Student: The target is a GntR family transcriptional regulator.

Target sequence: MTTAVKQPPAADRVYTHVKQGVLERRYEGGTLLTEGELAEAVGVSRTPVREALLRLEVEGLIRLYPKKGALVLPVSAQEIADVVETRLLVEEHAARKAVPAPPGLLERLEELLARQKEQAAAGDFAAASVTDRCFHAEIVRSGGNEILSRLYDQLRDRQLRMGVAVMHSHPDRIAHTLAEHGEILDALRAGDADAAVGVVARHVGWFSNLARGEVR

Starting minibinder: SEEEDRKRKERNKARLRRLIKELAEDPDADEDDIEFIEELIKDYAELGILTASEEENFLATVERVRKAKQ

Backbone model:
Amino acid sequence: MTTAVKQPPAADRVYTHVKQGVLERRYEGGTLLTEGELAEAVGVSRTPVREALLRLEVEGLIRLYPKKGALVLPVSAQEIADVVETRLLVEEHAARKAVPAPPGLLERLEELLARQKEQAAAGDFAAASVTDRCFHAEIVRSGGNEILSRLYDQLRDRQLRMGVAVMHSHPDRIAHTLAEHGEILDALRAGDADAAVGVVARHVGWFSNLARGEVR
Amino acid sequence: SEEEDRKRKERNKARLRRLIKELAEDPDADEDDIEFIEELIKDYAELGILTASEEENFLATVERVRKAKQ
Repeated sequence: MTTAVKQPPAADRVYTHVKQGVLERRYEGGTLLTEGELAEAVGVSRTPVREALLRLEVEGLIRLYPKKGALVLPVSAQEIADVVETRLLVEEHAARKAVPAPPGLLERLEELLARQKEQAAAGDFAAASVTDRCFHAEIVRSGGNEILSRLYDQLRDRQLRMGVAVMHSHPDRIAHTLAEHGEILDALRAGDADAAVGVVARHVGWFSNLARGEVR
Repeated sequence: SEEEDRKRKERNKARLRRLIKELAEDPDADEDDIEFIEELIKDYAELGILTASEEENFLATVERVRKAKQ
């Protein structure tokens, strides 16, 4: 039965509101979100807010302090290191397996790179971060290993947060990222697996410096 | 740089210690707020916060809780 324009359940609306805010850095790490503020922002009572916050805590995006609110958790140095290690393992393998490029891969990567350039030029760092991840995910998916693709997809939230953080804190890195995507695409187009793997390693490995605080 | 990050973290730790001391000496300070801020500081040390922006947000959160009682 549709009694009106259907809205998702109240708890789902709070969950989406907070999660999107965290991923897009509208709610930055270290920010305390109170139940009252969230109830008012979404237009719901406090009960669905509590339900949504419990879900977000299970996912590791916030930490609940009874009676005080939800602290937005930053991406820790250890999490960055773990993500980089996992990305290198998966993406280097995928880059090598993507030579020769399966039908349609090069065209999809060209479209994603063009989109990312437009988004970065517009200062839409949240969208650019999503497109950046899509570029790498397409390479991983092209290998046809669905287990590996699902494993890679589990990194999504952390990848998006890291990407947005980098674009805000290291704007000079944006141009290098776009150039490196172009290099990956050129290597795949040329059928040069060693070059593709090398660029991926350098591109993803850069984030290790972020975990150590060496990137300036 | 790594050295600049370390110096920033040491300054922020010193600031947090001063805030805790100020709260402990404040006759109007709520014991629940003191406990909450101590929990926040413990989590700060454990989380390994990486960006200066996130550190400032965390410090502002501590200040916001402190000021709400004044």

Tutor: Every structure and binding outcome here is predicted, not measured.

Student: Would the first trial, L40W, S53Q and T61H, strengthen the binder's grip?

Tutor: No, it weakens the predicted grip. In the starting binder, Leu40 rests against target Tyr65 and Leu71, Ser53 hydrogen-bonds to target Glu28, and Thr61 bonds to the target's Gly30 backbone while touching its Leu32. The variant cannot be placed reliably. Larger side chains may crowd the interface, but no single mutation can be blamed, and the starting design stays.

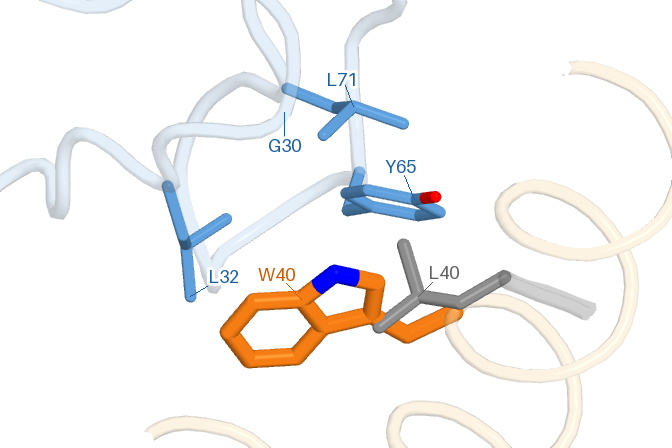
L40W near target Leu32, Tyr65 and Leu71, with the old side chain gray, the new one orange and target residues blue. Here and below, any dashes link polar atoms that lie close in one sampled model; the text counts only contacts that most of the models share.

Student: Would the F36L, N57D variant be preferred over the best design so far?

Tutor: No, the starting design is predicted to bind better. Binder Phe36 lies against target Leu32, Tyr65 and Lys68, whereas leucine, in a different pose, meets Pro66 and Lys68. Binder Asn57 hydrogen-bonds to target Glu28 and the Gly29 backbone, while aspartate finds no lasting partner. Losing the broad ring could matter, as could replacing a hydrogen-bond donor with a negative charge near Glu28.

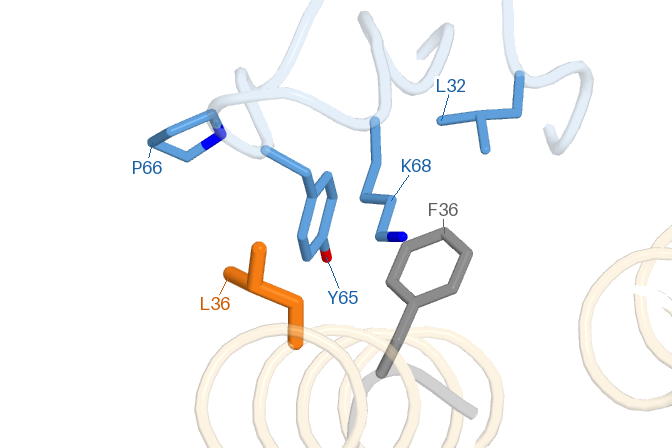
F36L with target Leu32, Tyr65, Pro66 and Lys68.

Student: Is the E2L, F36M, D43K variant likely to gain or lose affinity?

Tutor: It is expected to lose a great deal. Binder Glu2 only grazes target Arg212, but binder Asp43 forms a salt bridge with target Arg63 and a hydrogen bond to Tyr65. No dependable pose emerges for the variant. Lysine plausibly repels Arg63, and methionine again removes the binder's ring at 36.

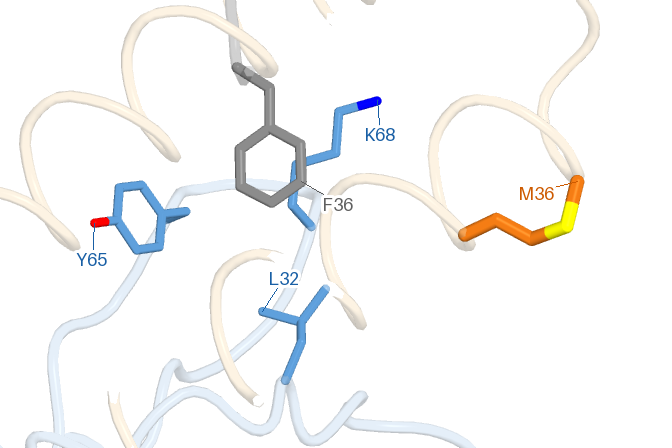
F36M, laid onto the earlier pose, with target Leu32, Tyr65 and Lys68.

Student: Are E2D and D43G a help, a hindrance, or neither?

Tutor: Neither, really, in the prediction. The binder adopts another pose, where its Asp2 has no steady contact and its Gly43 just brushes target Arg63. The salt bridge and hydrogen bond at 43 therefore seem dispensable, although the contacts don't show what compensates. Neither mutation is kept.

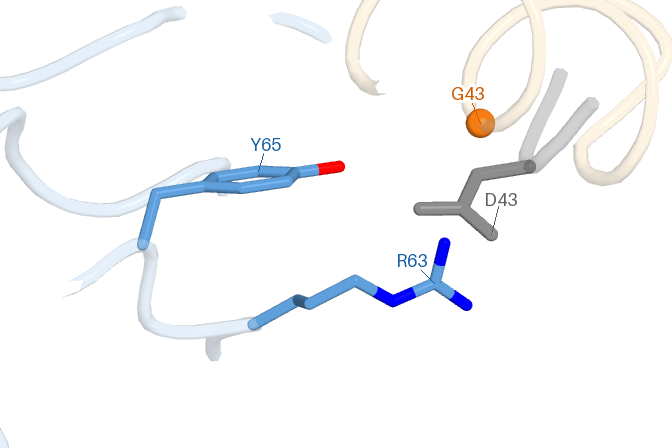
D43G with target Arg63 and Tyr65.

Student: Verdict on E56K with V65I?

Tutor: Neutral for predicted binding. Binder position 56 has no steady target contact with either charge. The larger Ile65 reaches target Leu32 and, as the pose shifts, binder Leu50 meets target Pro74, but binder Asn57 loses its bond to the target's Gly29 backbone. The gains and the loss may cancel, and the starting design remains.

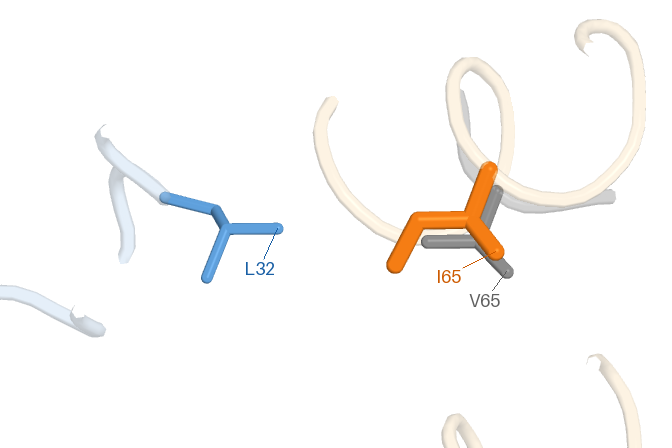
V65I beside target Leu32.

Student: What's the binding outcome of D32E with D43P?

Tutor: A large predicted reduction. Binder Asp32 only skims target Lys68, while binder Asp43 engages target Arg63 and Tyr65. The variant has no trustworthy placement. Since glycine is tolerated at 43, lost contacts seem an insufficient explanation. Proline lacks a backbone amide hydrogen and may distort the binder's second helix.

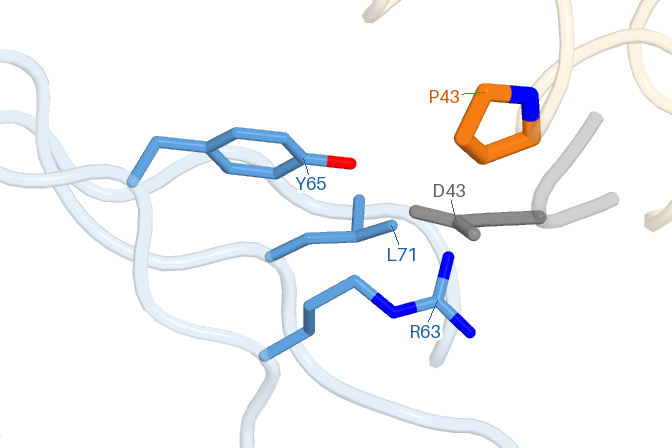
D43P with target Arg63, Tyr65 and Leu71.

Student: Would E46Y and N57Y strengthen the grip?

Tutor: No, the modelled grip is far weaker, and the pose becomes uncertain. Binder Glu46 has no regular partner, whereas binder Asn57 sits against target Gly30 and bonds to Glu28 and Gly29. A bulky tyrosine may not fit so close to the target's backbone, though E46Y could contribute too.

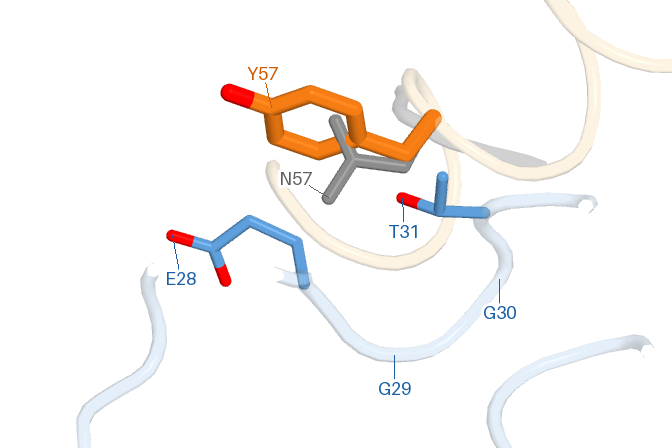
N57Y with target Glu28, Gly29, Gly30 and Thr31.

Student: Would the D26N, S53K, T61I variant be preferred over the best design so far?

Tutor: No, the starting design has better computed binding. Binder position 26 stays off the interface. Lys53 touches target Glu28 without serine's hydrogen bond, and Ile61 still touches target Leu32 but has no hydroxyl for the Gly30 backbone. Binder Asn57 also loses its bond to Glu28. This suggests that contact alone cannot replace the hydrogen bonds along this edge.

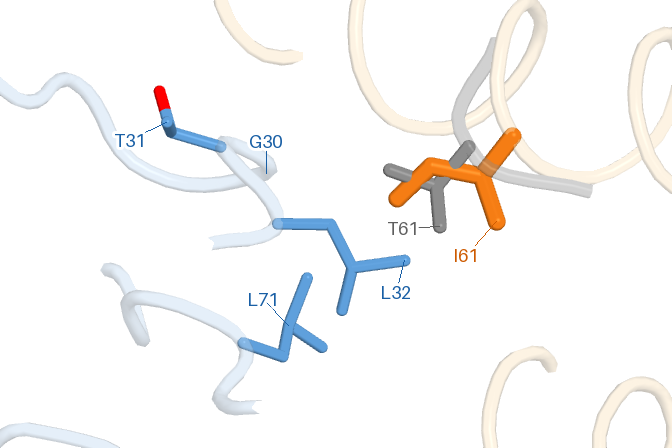
T61I with target Gly30, Thr31, Leu32 and Leu71.

Student: Is affinity likely to rise or fall with E31D and D43E?

Tutor: Likely neither; predicted affinity holds. Binder position 31 has no stable contact before or after. Glu43 preserves the salt bridge to target Arg63 but gives up aspartate's close packing there and its bond to target Tyr65. The longer acid seems acceptable, but neither mutation is carried forward.

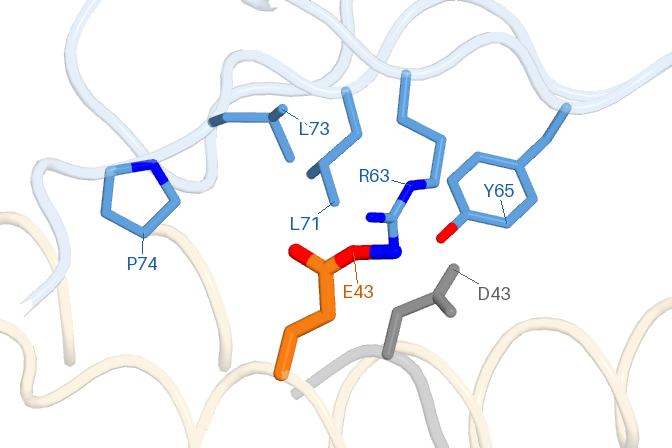
D43E with target Arg63, Tyr65 and Pro74.

Student: And D43E with L50N and E54V: help, hindrance, or neither?

Tutor: A major hindrance to predicted binding, leaving no credible pose. Binder Leu50 nestles against target Ser76, Ala77 and Ile80, and binder Glu54 against target Gly29 and Pro74. D43E is tolerated in the previous trial, so suspicion falls on the others. Asparagine makes a hydrophobic contact polar, and beta-branched valine is less suited to a helix.

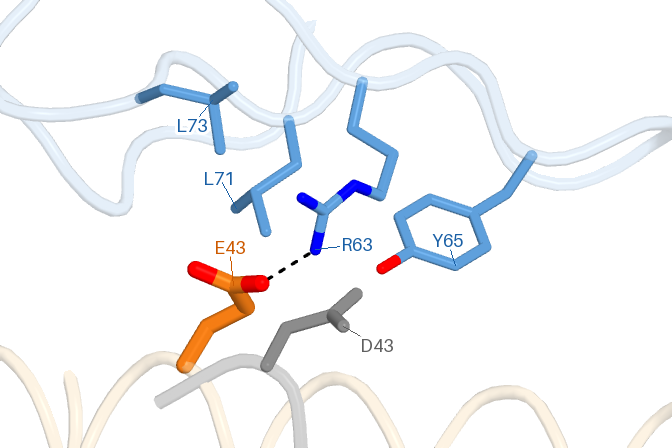
D43E with target Arg63, Tyr65, Leu71 and Leu73.

Student: Verdict on D43F with S53G?

Tutor: Detrimental, by prediction. The mutations remove the binder's carboxylate for target Arg63 and its hydroxyl for target Glu28, and the new contacts are unresolved. Because position 43 can do without its charge, the likelier causes are phenylalanine's bulk, the missing bond at 53, or glycine loosening the third helix.

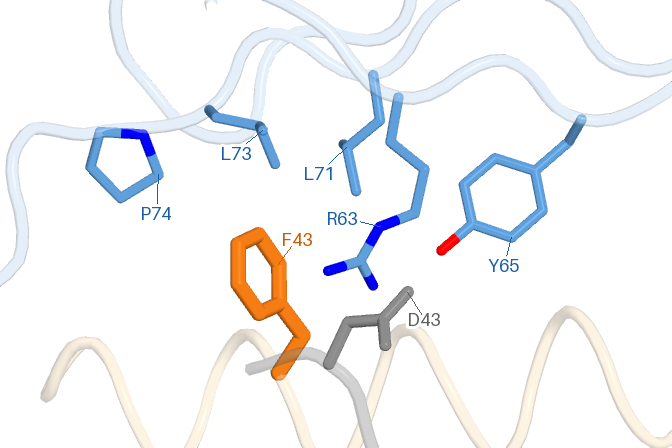
D43F with target Arg63, Tyr65 and Leu73.

Student: What's the binding outcome of L40K with L50I?

Tutor: A steep reduction in modelled binding, with no convincing placement. Lysine puts a charge where binder Leu40 meets target Tyr65 and Leu71, which is probably costly on such a hydrophobic surface. Ile50 stays nonpolar but may fit target Ser76, Ala77 and Ile80 less well than leucine. Their effects cannot be separated.

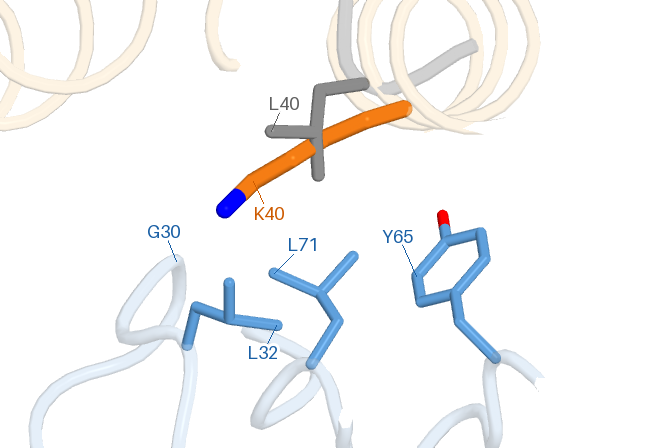
L40K with target Leu32, Tyr65 and Leu71.

Student: Would I20L, I49T and T51S strengthen the grip?

Tutor: Yes, they greatly strengthen predicted binding. Binder position 20 has no steady target contact either way. In the binder's loop, Ile49 lies against target Pro74, whereas Thr49 lightly touches Ala77, and Ser51 gains a glancing contact with target Arg25. The pose shifts, and binder Leu50 now meets Pro74. Smaller neighbors may let that leucine settle better, but these modest changes don't fully explain so large a gain. All three mutations go forward in the best design so far.

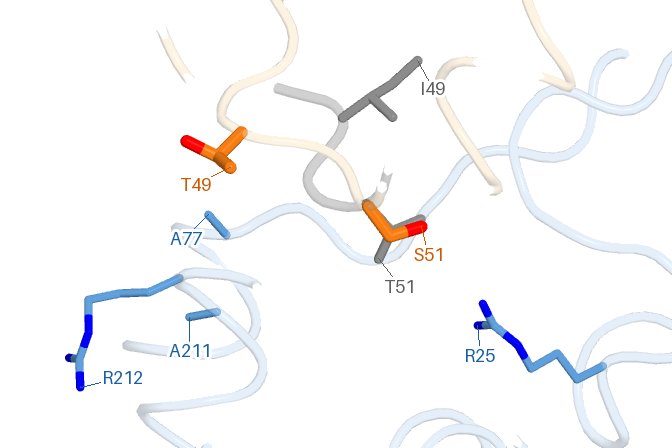
I49T and T51S, with the old binder laid onto the new pose, near target Arg25, Ala77, Ala211 and Arg212.

Student: Would a variant adding K9F and E54A be preferred over that design?

Tutor: Yes, it is predicted to bind better. Binder position 9 makes no lasting target contact in either form. Ala54 keeps glutamate's contact with target Pro74 but lets go of Gly29. Binder Thr49 now sits against target Ala77 with a backbone-to-backbone hydrogen bond, and binder Asp5 bonds to the target's Gly213 backbone, although binder Arg64 loses a salt bridge to target Glu37. Small, helix-friendly alanine may let the loop draw closer, and Phe9 could act within the binder. Both are kept.

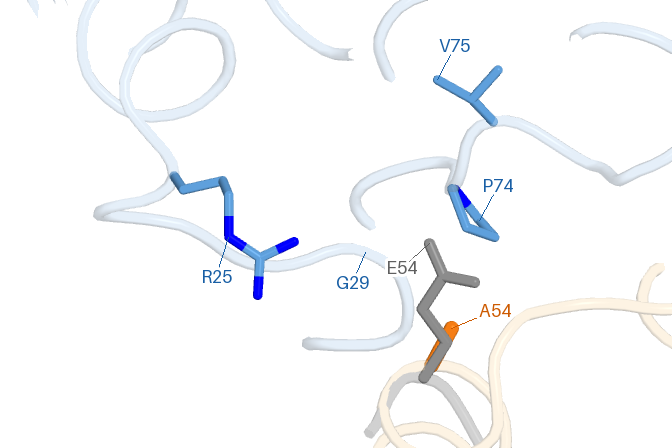
E54A with target Arg25, Gly29, Pro74 and Val75.

Student: Is that new design likely to gain or lose affinity with D32E, L47N and S51D?

Tutor: It is predicted to lose heavily. Binder Glu32 retains aspartate's salt bridge to target Lys67. Asn47 touches target Pro74, as leucine does, and adds Ser76 and a backbone bond to Ala77. Asp51 trades serine's contact with target Arg216 for a salt bridge to Arg25.

However, the pose shifts. Binder Leu50 reaches target Leu210, but the binder's Thr49 and Asp5 lose their hydrogen bonds, its Leu40 leaves target Tyr65, and its Glu2 comes close to the like-charged target Glu214. The new contacts apparently fail to repay what is displaced, and the mutations are dropped.

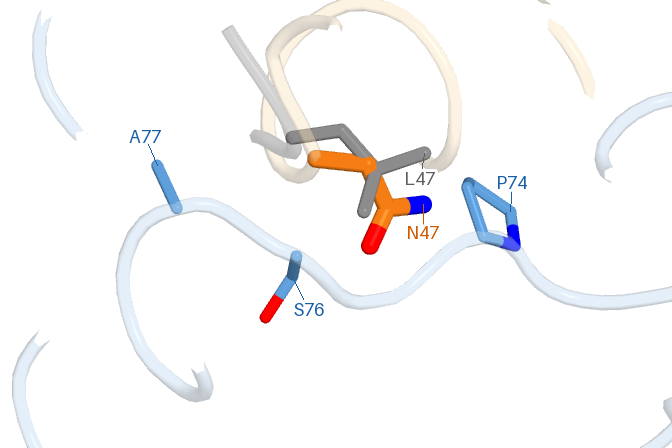
L47N, with the old binder laid onto the new pose, near target Pro74, Ser76 and Ala77.

Student: Do S51T and V65I help, hinder, or do neither?

Tutor: They strongly hinder computed binding. Binder Ile65 firms up valine's faint contact with target Leu32, but Thr51 loses serine's contact with target Arg216. Binder Asp5 loses its bond to target Gly213, and binder Thr49 and Asn57 no longer press against target Ala77 and Thr31, respectively. V65I is part of an earlier neutral trial, so threonine's extra methyl in the loop is the likelier cause, though that comparison involves a different parent design.

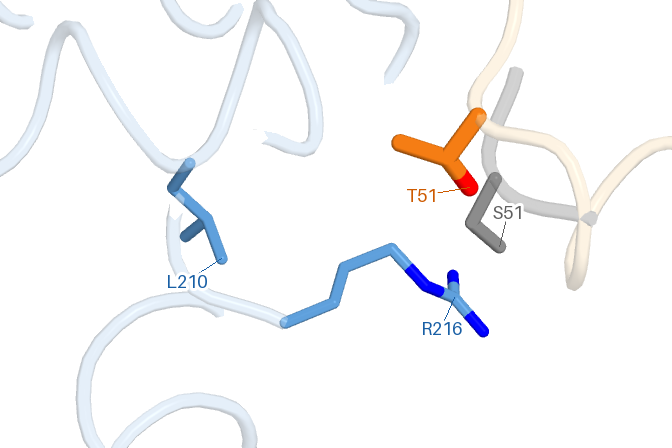
S51T with target Leu210 and Arg216.

Student: Verdict on F36W, L40Q and R64Y?

Tutor: Highly detrimental in the prediction, with no reliable pose. Binder Phe36 and Leu40 both lean on target Tyr65, and binder Arg64 hydrogen-bonds to the target's Leu32 backbone. Tryptophan may be too large, glutamine too polar, and tyrosine poorly placed to replace arginine's bond. None is kept.

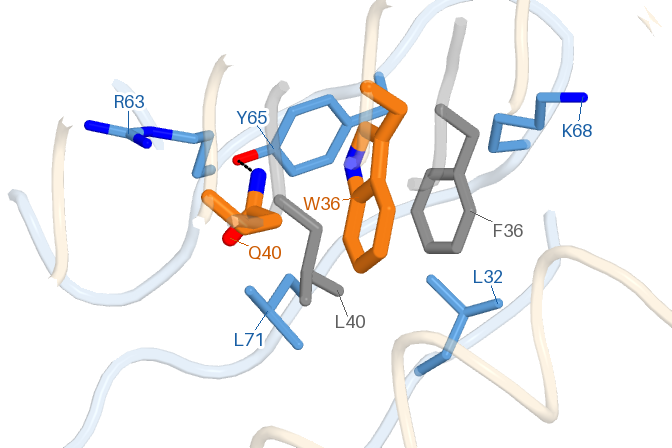
F36W and L40Q with target Leu32, Arg63, Tyr65, Lys68 and Leu71.

Student: Which design is best overall?

Tutor: The one carrying K9F, I20L, I49T, T51S and E54A. It is predicted to bind far better than the start, with a confidently modelled interface.

Final sequence: SEEEDRKRFERNKARLRRLLKELAEDPDADEDDIEFIEELIKDYAELGTLSASAEENFLATVERVRKAKQ

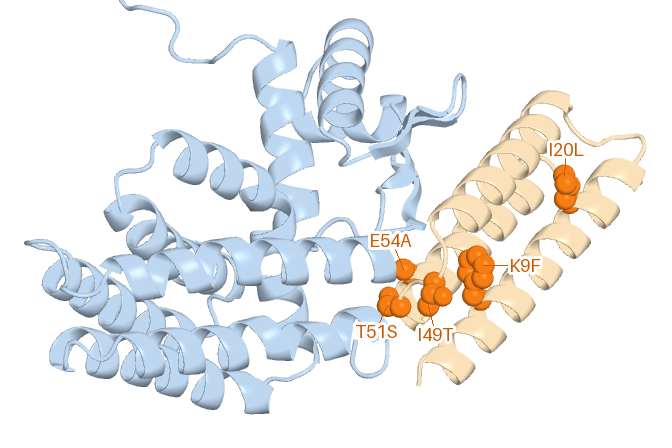
The whole final complex, with the target pale blue, the binder pale orange and side chains that differ from the start as orange spheres.

Student: What does this target want from a binder?

Tutor: On the binder's second helix, the predictions favor aromatic Phe36 and aliphatic Leu40 against target Tyr65, with Leu47 on target Pro74. The binder's acidic Asp32, Asp33 and Asp43 pair with target Lys67, Lys68 and Arg63, although position 43 also tolerates glutamate or glycine.

In the binder's loop, they favor hydrophobic Leu50 between small, polar Thr49 and Ser51, meeting target Pro74, Ala77 and Arg216. On the third helix, compact Ala54 and aromatic Phe58 lie against Pro74, while Asn57, Thr61 and Arg64 supply hydrogen bonds along the target's stretch from Glu28 to Leu32.

They disfavor replacing the binder's Phe36, polar or oversized residues at 40, lysine, proline or phenylalanine at 43, asparagine at 47 or 50, threonine or aspartate at 51, and giving up the hydrogen bonds at 57 and 61. Because every trial combines mutations, these preferences are inferences from the predictions.